Designing a minibinder against a DUF1643 domain-containing protein

The target, a DUF1643 domain-containing protein from Gammaproteobacteria (possibly one domain of it): MKIIKKSAIFSPCNQYRYSLSRVWSLNQKPALIIGLNPSTANETEDDPTIRRSMHYAYRWGFGGLIMVNLFAFKATLPSDLRKANHPIGKDNNKFIIEHQRESGIVLVAWGNDGALHNRDKEVLDFINNPMCLKINKTGQPAHPLYQNKGLSPIQYPS

The starting design, a minibinder of 65 residues: MIKEIKITLKTKKKLTEEEIDALGERVLEFLKKELGLDDFDTFAYEKKDKIEILLGSEDWYNENN

Backbone model:
Amino acid sequence: MKIIKKSAIFSPCNQYRYSLSRVWSLNQKPALIIGLNPSTANETEDDPTIRRSMHYAYRWGFGGLIMVNLFAFKATLPSDLRKANHPIGKDNNKFIIEHQRESGIVLVAWGNDGALHNRDKEVLDFINNPMCLKINKTGQPAHPLYQNKGLSPIQYPS
Amino acid sequence: MIKEIKITLKTKKKLTEEEIDALGERVLEFLKKELGLDDFDTFAYEKKDKIEILLGSEDWYNENN
């Protein structure tokens, strides 16, 4: 897999990452994957979550990855996310809705903390045909890290 | 009980993505045998002057994340 375009969209204050994109083929639509919140990946550097997400998107026949999140606020610690006054980000819903339109699949993968502020329910109200890797015991969709590399997407009940 | 293992190789040696993936799988297979690990998967990647190999329990991760 050879990446032909890397990009990311941040807020002007740089505290929010609204989306991150990786493109390896223009002949297929990208996969949209919705995580919990951004960590360390940027325009040029990938983290373990982005690399595993690209693996799934490539294996499933998509031409790219678009990563968005329930909360656009950048945090590496869950406690920092919980303390944030405005964790969603002003433009986050806009980017999720716009990216959904160009994507061939919407994969929800935010883990058990997706229930924070009922944000999972809010996002599920405006996305169509959500898919996931696995449904956790909590009913939340599994995060991509450490999941079996050979998984196929299944429908997420909403 | 072991839930997660992180191995960091500090090196300037460049490996291909295929070589890094193969390294991660071989480390996983070795540690599964030596430590009796079940349901573990691995992710290996290169960052700057490092190769990082992450191994983690799928069930533990899904229960706690």
């Amino acid at each position: 897999m050879k990446i032909i375009k890397k990009s990311a969209i941040f807020s002007p204050c740089n505290q929010y990452r609204y989306s991150l994109s990786r493109v390896w083929s223009l002949n297929q639509k990208p996969a949209l994957i919705i995580g919990l919140n951004p960590s360390t990946a940027n325009e040029t550097e990938d983290d373990p979550t982005i690399r595993r997400s690209m693996h799934y998107a490539y294996r499933w026949g998509f031409g790219g990855l678009i990563m968005v999140n329930l909360f656009a606020f950048k945090a590496t610690l869950p406690s920092d996310l919980r303390k944030a006054n405005h964790p969603i980000g002003k433009d986050n819903n806009k980017f999720i809705i716009e990216h959904q339109r160009e994507s061939g699949i919407v994969l929800v993968a935010w883990g058990n903390d997706g229930a924070l502020h009922n944000r999972d329910k809010e996002v599920l109200d405006f996305i169509n045909n959500p898919m996931c890797l696995k449904i956790n015991k909590t009913g939340q969709p599994a995060h991509p890290l450490y999941q079996n590399k050979g998984l196929s997407p299944i429908q997420y009940p909403s | 009980m072991i839930k997660e293992i992180k191995i960091t190789l500090k090196t300037k040696k460049k490996l291909t993505e295929e070589e890094i993936d193969a390294l991660g799988e071989r480390v996983l297979e070795f540690l599964k045998k030596e430590l009796g690990l079940d349901d573990f998967d691995t992710f290996a990647y290169e960052k700057k002057d490092k190769i990082e190999i992450l191994l983690g329990s799928e069930d533990w991760y899904n229960e706690n994340n």

The site combines the target's helical residues P48, R51, R52 and N112 with loop residues between K134 and K149. The binder's strands lie against target P48, R51, R52 and Y146. Its first helix reaches target R51 and K149, while its second helix meets target N112 and the stretch from K134 to Q147. All structures and binding changes here are computed predictions, not laboratory measurements. Each variant is made from the best design so far and compared with it, and every replacement is in the binder.

1. Q: N62, in the second helix, makes backbone hydrogen bonds with target N112 and N136, rests against N136 and hydrogen-bonds to Q147. What does N62D do? A: It is predicted to diminish binding, and the binder can no longer be placed reliably. Aspartate keeps the shape but trades a hydrogen-bond donor for a negative charge, which may be unwelcome in this already acidic helix.

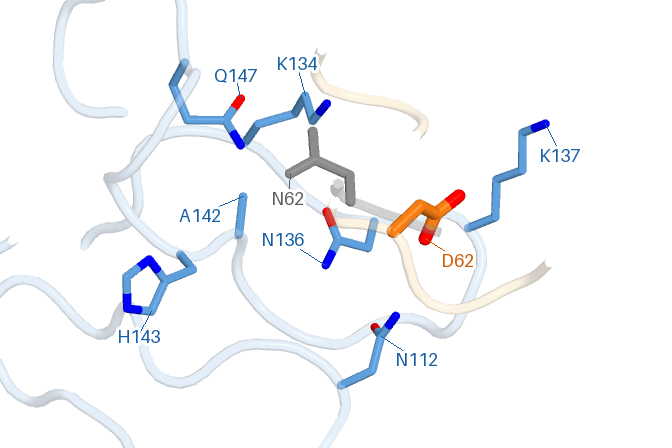
N62D among target N112, K134, N136 and Q147, with the old side chain gray, the new one orange and target residues blue. The close-ups each come from a single predicted structure, whose polar contacts are dashed; the text goes by what most predictions agree on, which may be fewer bonds.

2. Q: E25, in the first helix, forms a salt bridge with target K149. How does the shorter acid of E25D fare? A: It ranks about the same and is not kept. D25 still pairs with the lysine, whose flexible side chain probably makes up the difference in reach.

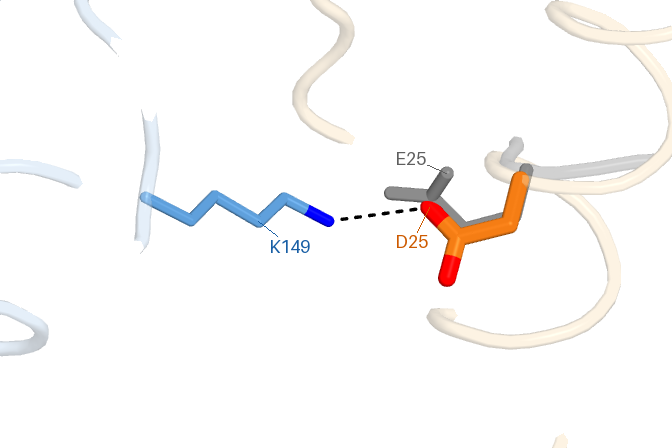
E25D beside target K149.

3. Q: E17, also in the first helix, forms a salt bridge with target R51. What follows from E17D? A: Predicted affinity is essentially unchanged, so E17 stays. D17 keeps the bridge, while binder F43 leaves target R51 for L145 and Y146. Either acid seems able to supply the charge here.

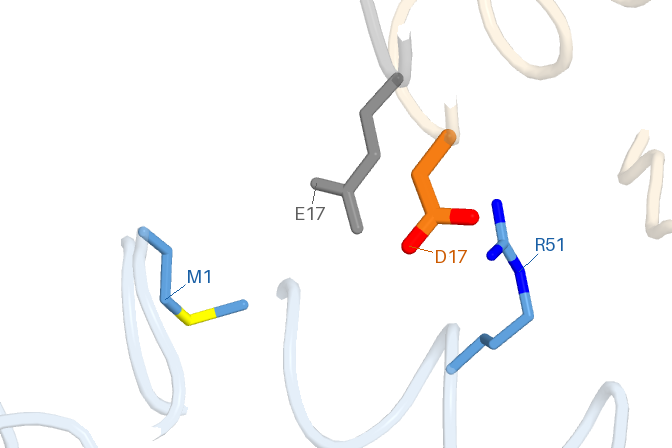
E17D with target M1 and R51.

4. Q: E63, in the second helix, has a salt bridge with target K137 and a backbone hydrogen bond with N112. What happens when E63K reverses its charge? A: The variant comes out level in the prediction and is not adopted. Its pose is uncertain, so contacts cannot explain the result, though the tie suggests that this salt bridge contributes little.

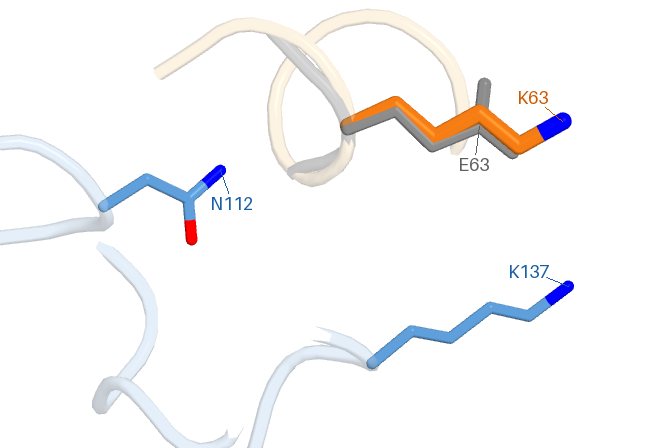
E63K near target N112 and K137.

5. Q: F43, on the second strand, lies against target P48 and R51. Y61, in the second helix, hydrogen-bonds to target H143 and touches H143, L145 and Y146. How does F43W/Y61H rank? A: It ranks lower, with no dependable pose. Tryptophan may be too bulky, or histidine may cover the target's loop less well than tyrosine, but the two effects cannot be separated.

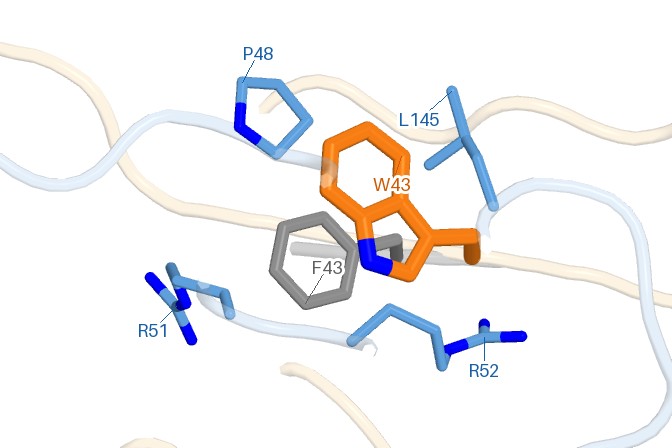
F43W with target P48, R51, R52 and L145.

6. Q: N65, the binder's last residue, shares a backbone-to-backbone hydrogen bond with target N112. What is the effect of N65L? A: Predicted affinity falls, and the binding geometry is unresolved. Leucine could make the same backbone bond, so the old contact does not explain the loss. A nonpolar side chain may simply suit this chain end poorly.

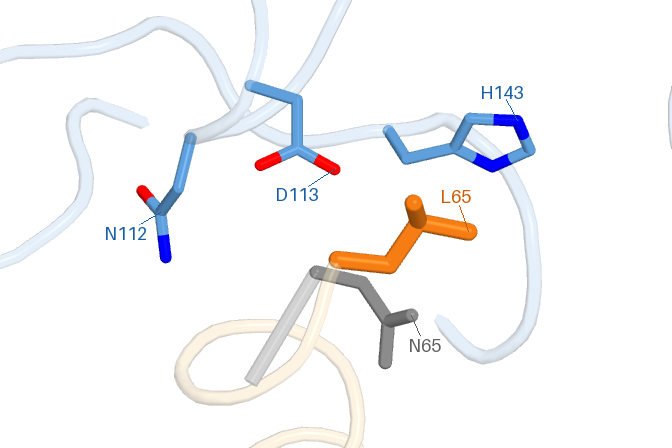
N65L near target N112, D113 and H143.

7. Q: G56, on the third strand, only grazes target Y146. What comes of adding a side chain with G56L? A: The variant comes out behind in the prediction and has no trustworthy placement. One plausible reading is that glycine leaves room for the target's tyrosine, which leucine would crowd.

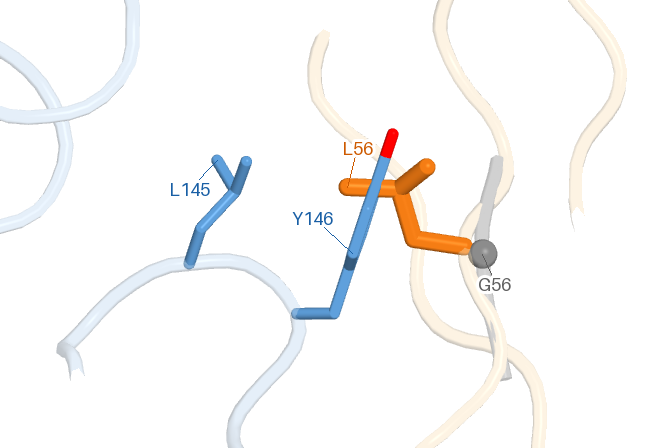
G56L laid onto the earlier design's pose, with target L145 and Y146.

8. Q: E25 pairs with target K149, and the backbone of N65 bonds to that of target N112. What does E25Q/N65D do by moving a negative charge from the first helix to the tail? A: It is predicted to diminish binding, and its contacts cannot be read with confidence. Glutamine cannot form the salt bridge, and aspartate adds charge to an acidic end of the binder. Either could be responsible.

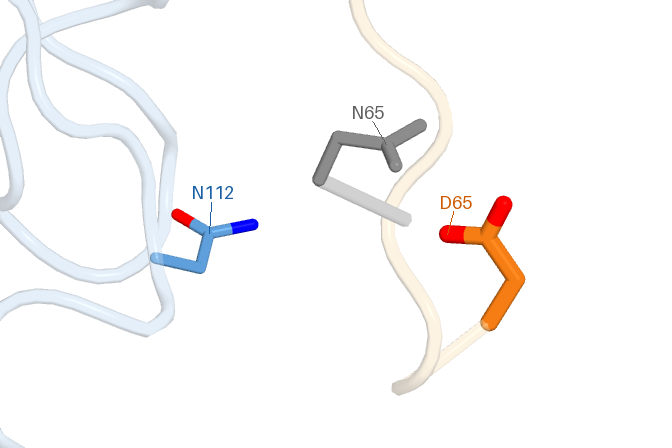
N65D laid onto the earlier design's pose, beside target N112.

9. Q: E4, on the first strand, leans on target Y146 and hydrogen-bonds to it. T42, on the second, has a backbone hydrogen bond with target R52. Where does E4Y/T42Q land? A: It ranks lower, without a clear binding mode. Tyrosine may disturb the fit around target Y146, or the strand may miss threonine, whose branched side chain favors an extended backbone. Neither replacement is tested alone.

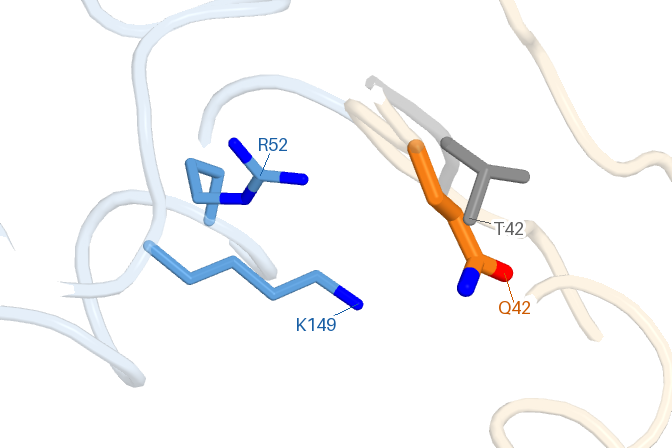
T42Q laid onto the earlier design's pose, with target R52 and K149.

10. Q: The ring of F43 rests on target P48 and R51. What happens when F43Y gives it a hydroxyl? A: Predicted affinity holds roughly steady, and the replacement is not kept. The modelled complex is too uncertain to show what the hydroxyl touches, but it brings no apparent benefit.

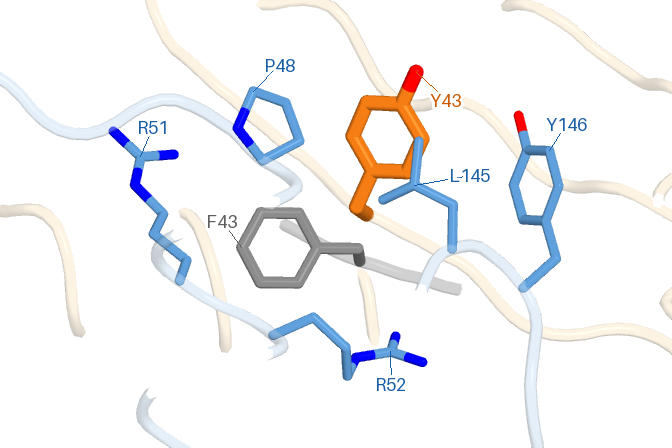
F43Y among target P48, R51, R52, L145 and Y146.

11. Q: Y45, further along the second strand, also lies against target P48 and R51. How does Y45D compare? A: It comes out behind in the prediction, with the binder's position in doubt. Although an acid could in principle pair with the arginine, this spot probably needs a broad ring to cover the proline and the arginine's long side chain.

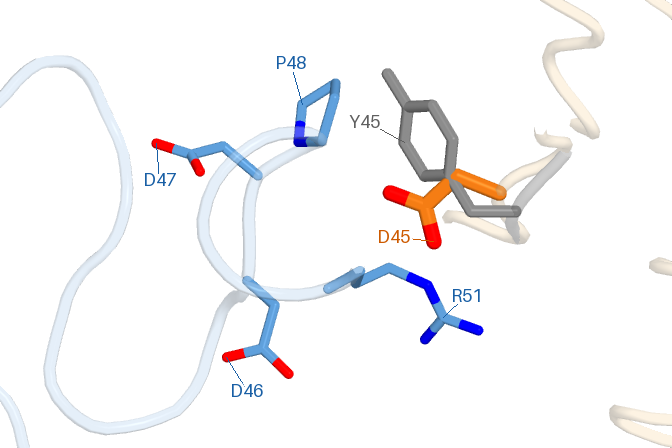
Y45D laid onto the earlier design's pose, with target D46, D47, P48 and R51.

12. Q: G56 makes only glancing contact with target Y146. What does G56I, which brings in a residue well suited to strands, do? A: Predicted affinity falls, and no reliable pose emerges. Since leucine has the same effect, lack of space seems to matter more here than strand preference.

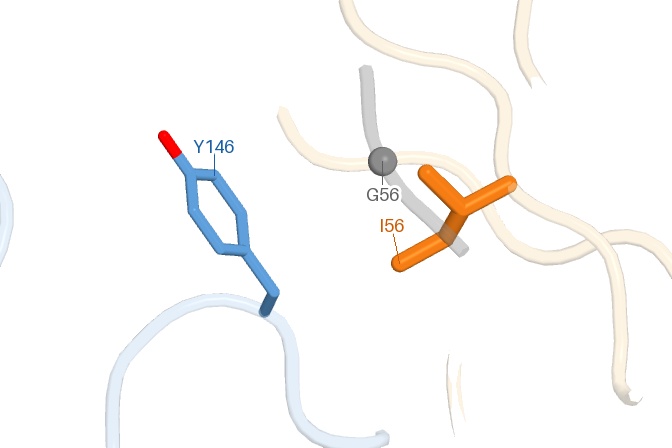
G56I beside target Y146.

13. Q: On the second strand, D41 touches target Y146, and Y45 covers target P48 and R51. What is the result of D41N/Y45W? A: Predicted affinity rises sharply, and this becomes the best design so far. N41 hydrogen-bonds to the backbone of target Y146 and sits against Y146 and Q147. W45 keeps target P48 and R51 and extends to D46 and D47, while binder E17 gains a hydrogen bond to the backbone of target M1. The amide offers a donor that aspartate lacks, and the indole offers more surface. Both may help, but the credit belongs to the pair.

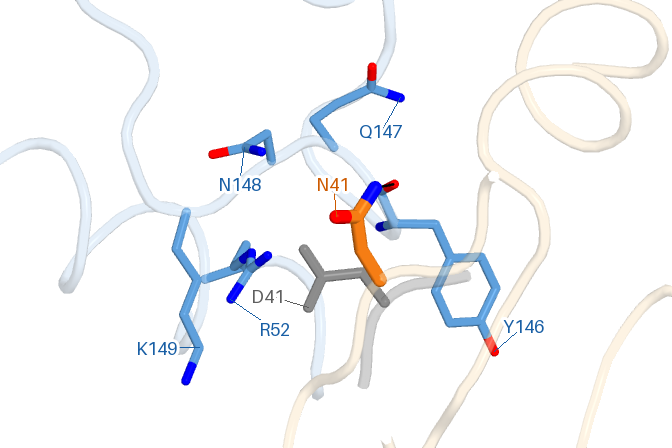
D41N with target R52, Y146, Q147, N148 and K149.

14. Q: N41 now bonds to the backbone of target Y146 and touches Y146 and Q147. N62 hydrogen-bonds with target N112 and Q147 and rests on N136. What does N41D/N62D do? A: It ranks far lower and loses a well-defined pose, so both asparagines stay. W45 alone does not preserve the predicted gain against these two acids. Losing the donor at position 41 is a likely cause, but N62D was unfavorable in variant 1 and may share the blame.

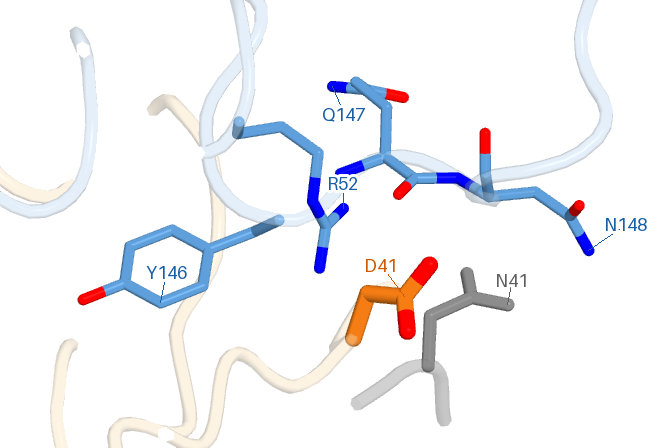
N41D with target R52, Y146, Q147 and N148.

15. Q: N62 contacts target N112, N136 and Q147, and its neighbor E63 pairs with target K137. How does N62H/E63T fare? A: It is predicted to diminish binding and is dropped. The binder shifts, leaving both new residues just brushing target P78. Binder F43 gains target L145 and binder Y61 gains target L36, but the links from E17, E25 and Y61 to target M1, K149 and H143, respectively, lose their hydrogen bonding or charge pairing. The original pair may help hold the whole binder in register.

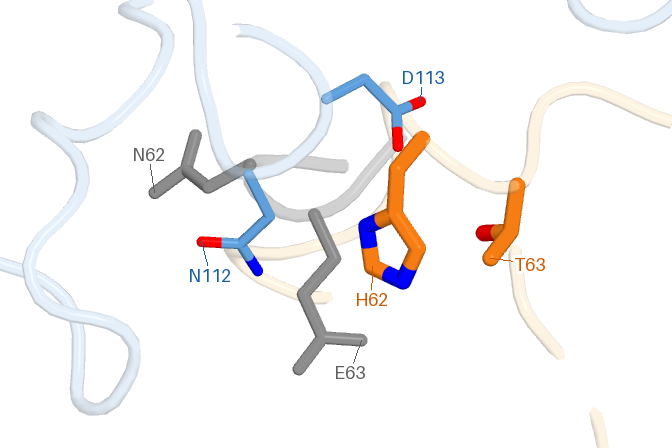
N62H/E63T with target N112 and D113, the old binder laid onto the new pose.

16. Q: F43 now lies against target P48, R51 and R52. What happens when F43V replaces the ring with a small branched side chain? A: It is predicted to boost binding and is carried forward with D41N/Y45W. V43 only skims target P48, R51, R52 and L145. Binder E17 regains its salt bridge with target R51, and W45 gives up target D46 and D47. Valine may relieve crowding beside the large W45 or steady the strand, since closer packing does not explain the gain.

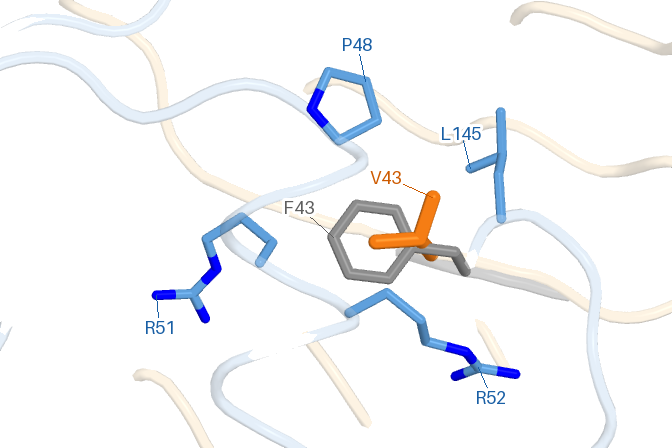
F43V with target P48, R51, R52 and L145.

17. Q: In the second helix, E58 forms a salt bridge with target K134 and touches Q147, while N62 contacts target N112, N136 and Q147. What does E58S/N62D do? A: It ranks about the same and is not kept. S58 hydrogen-bonds to target K134 and Q147, and D62 retains the asparagine's contacts while adding a salt bridge with K134. Removing E58 may make room for a negative charge at position 62, unlike in variants 1 and 14, although the altered second strand could also explain the tolerance.

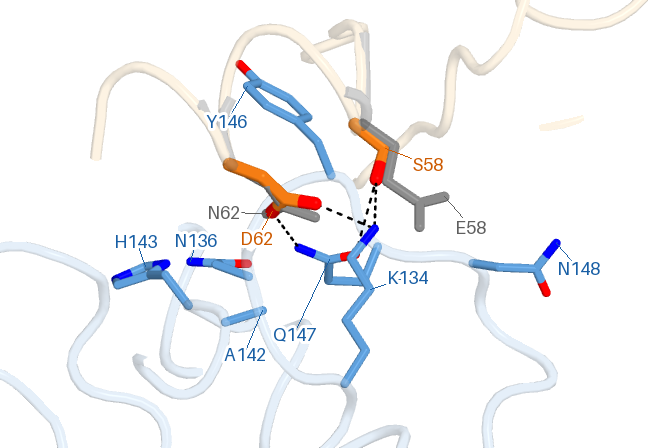
E58S/N62D among target K134, N136, H143 and Q147.

18. Q: A44, between V43 and W45 on the second strand, has only slight contact with target R51. What is the effect of A44P? A: Predicted affinity falls steeply, no credible pose remains, and alanine stays. Proline lacks a backbone amide hydrogen and restricts the chain's shape, so it probably distorts the strand that presents N41, T42 and W45.

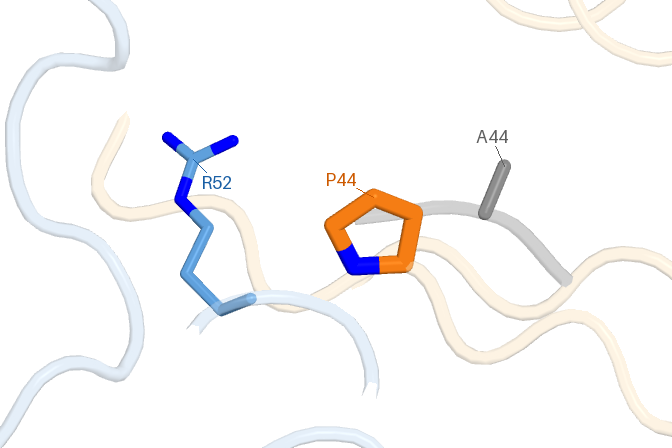
A44P laid onto the earlier design's pose, near target R52.

19. Q: E58 pairs with target K134 and leans on Q147. What does E58S do alone? A: It comes out level in the prediction and is not adopted. S58 hydrogen-bonds to target Q147, and binder D59 takes over the salt bridge with K134. As in variant 17, a nearby acid appears able to stand in for E58.

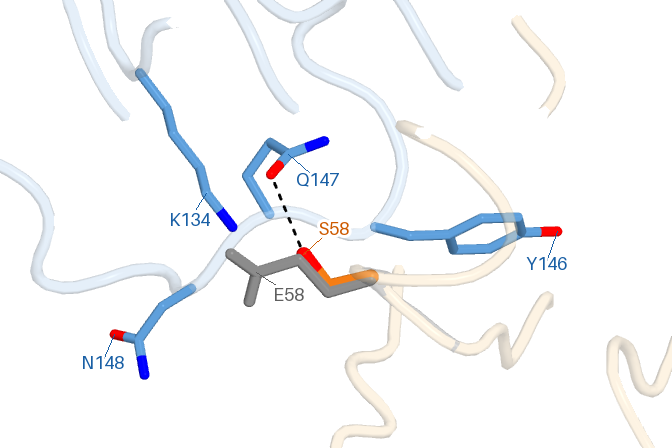
E58S with target K134, Y146, Q147 and N148.

The best design overall is variant 16, which carries D41N/F43V/Y45W. It ranks far higher than the starting design, and its interface is predicted with confidence.

Its sequence: MIKEIKITLKTKKKLTEEEIDALGERVLEFLKKELGLDDFNTVAWEKKDKIEILLGSEDWYNENN

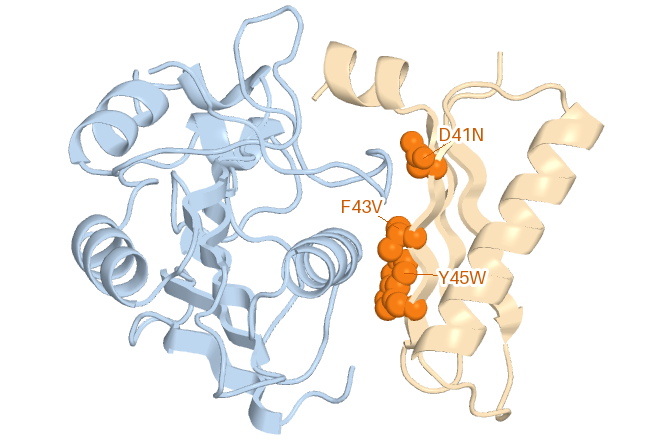
The whole final complex, with the target pale blue, the binder pale orange and the side chains that differ from the start as orange spheres.

The predictions favor a binder whose second strand spans the target's P48–R52 helix segment and its Y146 loop. On that strand they prefer a neutral amide at position 41, bonding to the backbone of target Y146, together with a broad aromatic ring at 45 over target P48 and R51. With that pair in place, valine is preferred to phenylalanine at 43. Binder E4, L54 and Y61 complete the packing around target Y146, and T42 bonds with target R52, though none of these is tested alone.

Around this center, binder acids at 17, 25, 58 and 63 meet target R51, K149, K134 and K137, respectively. The predictions are lenient here: either acid serves at 17 or 25, serine serves at 58 when a neighbor supplies the charge, and lysine at 63 makes little difference in the starting design. Asparagine is the safest choice at 62, facing target N112, N136 and Q147, and at 65, beside N112.

The predictions argue against proline at 44, bulky side chains at 56, aspartate at 45 and leucine at 65. They also call for caution with aspartate at 41, or at 62 while E58 remains, even though the site is rich in lysine and arginine.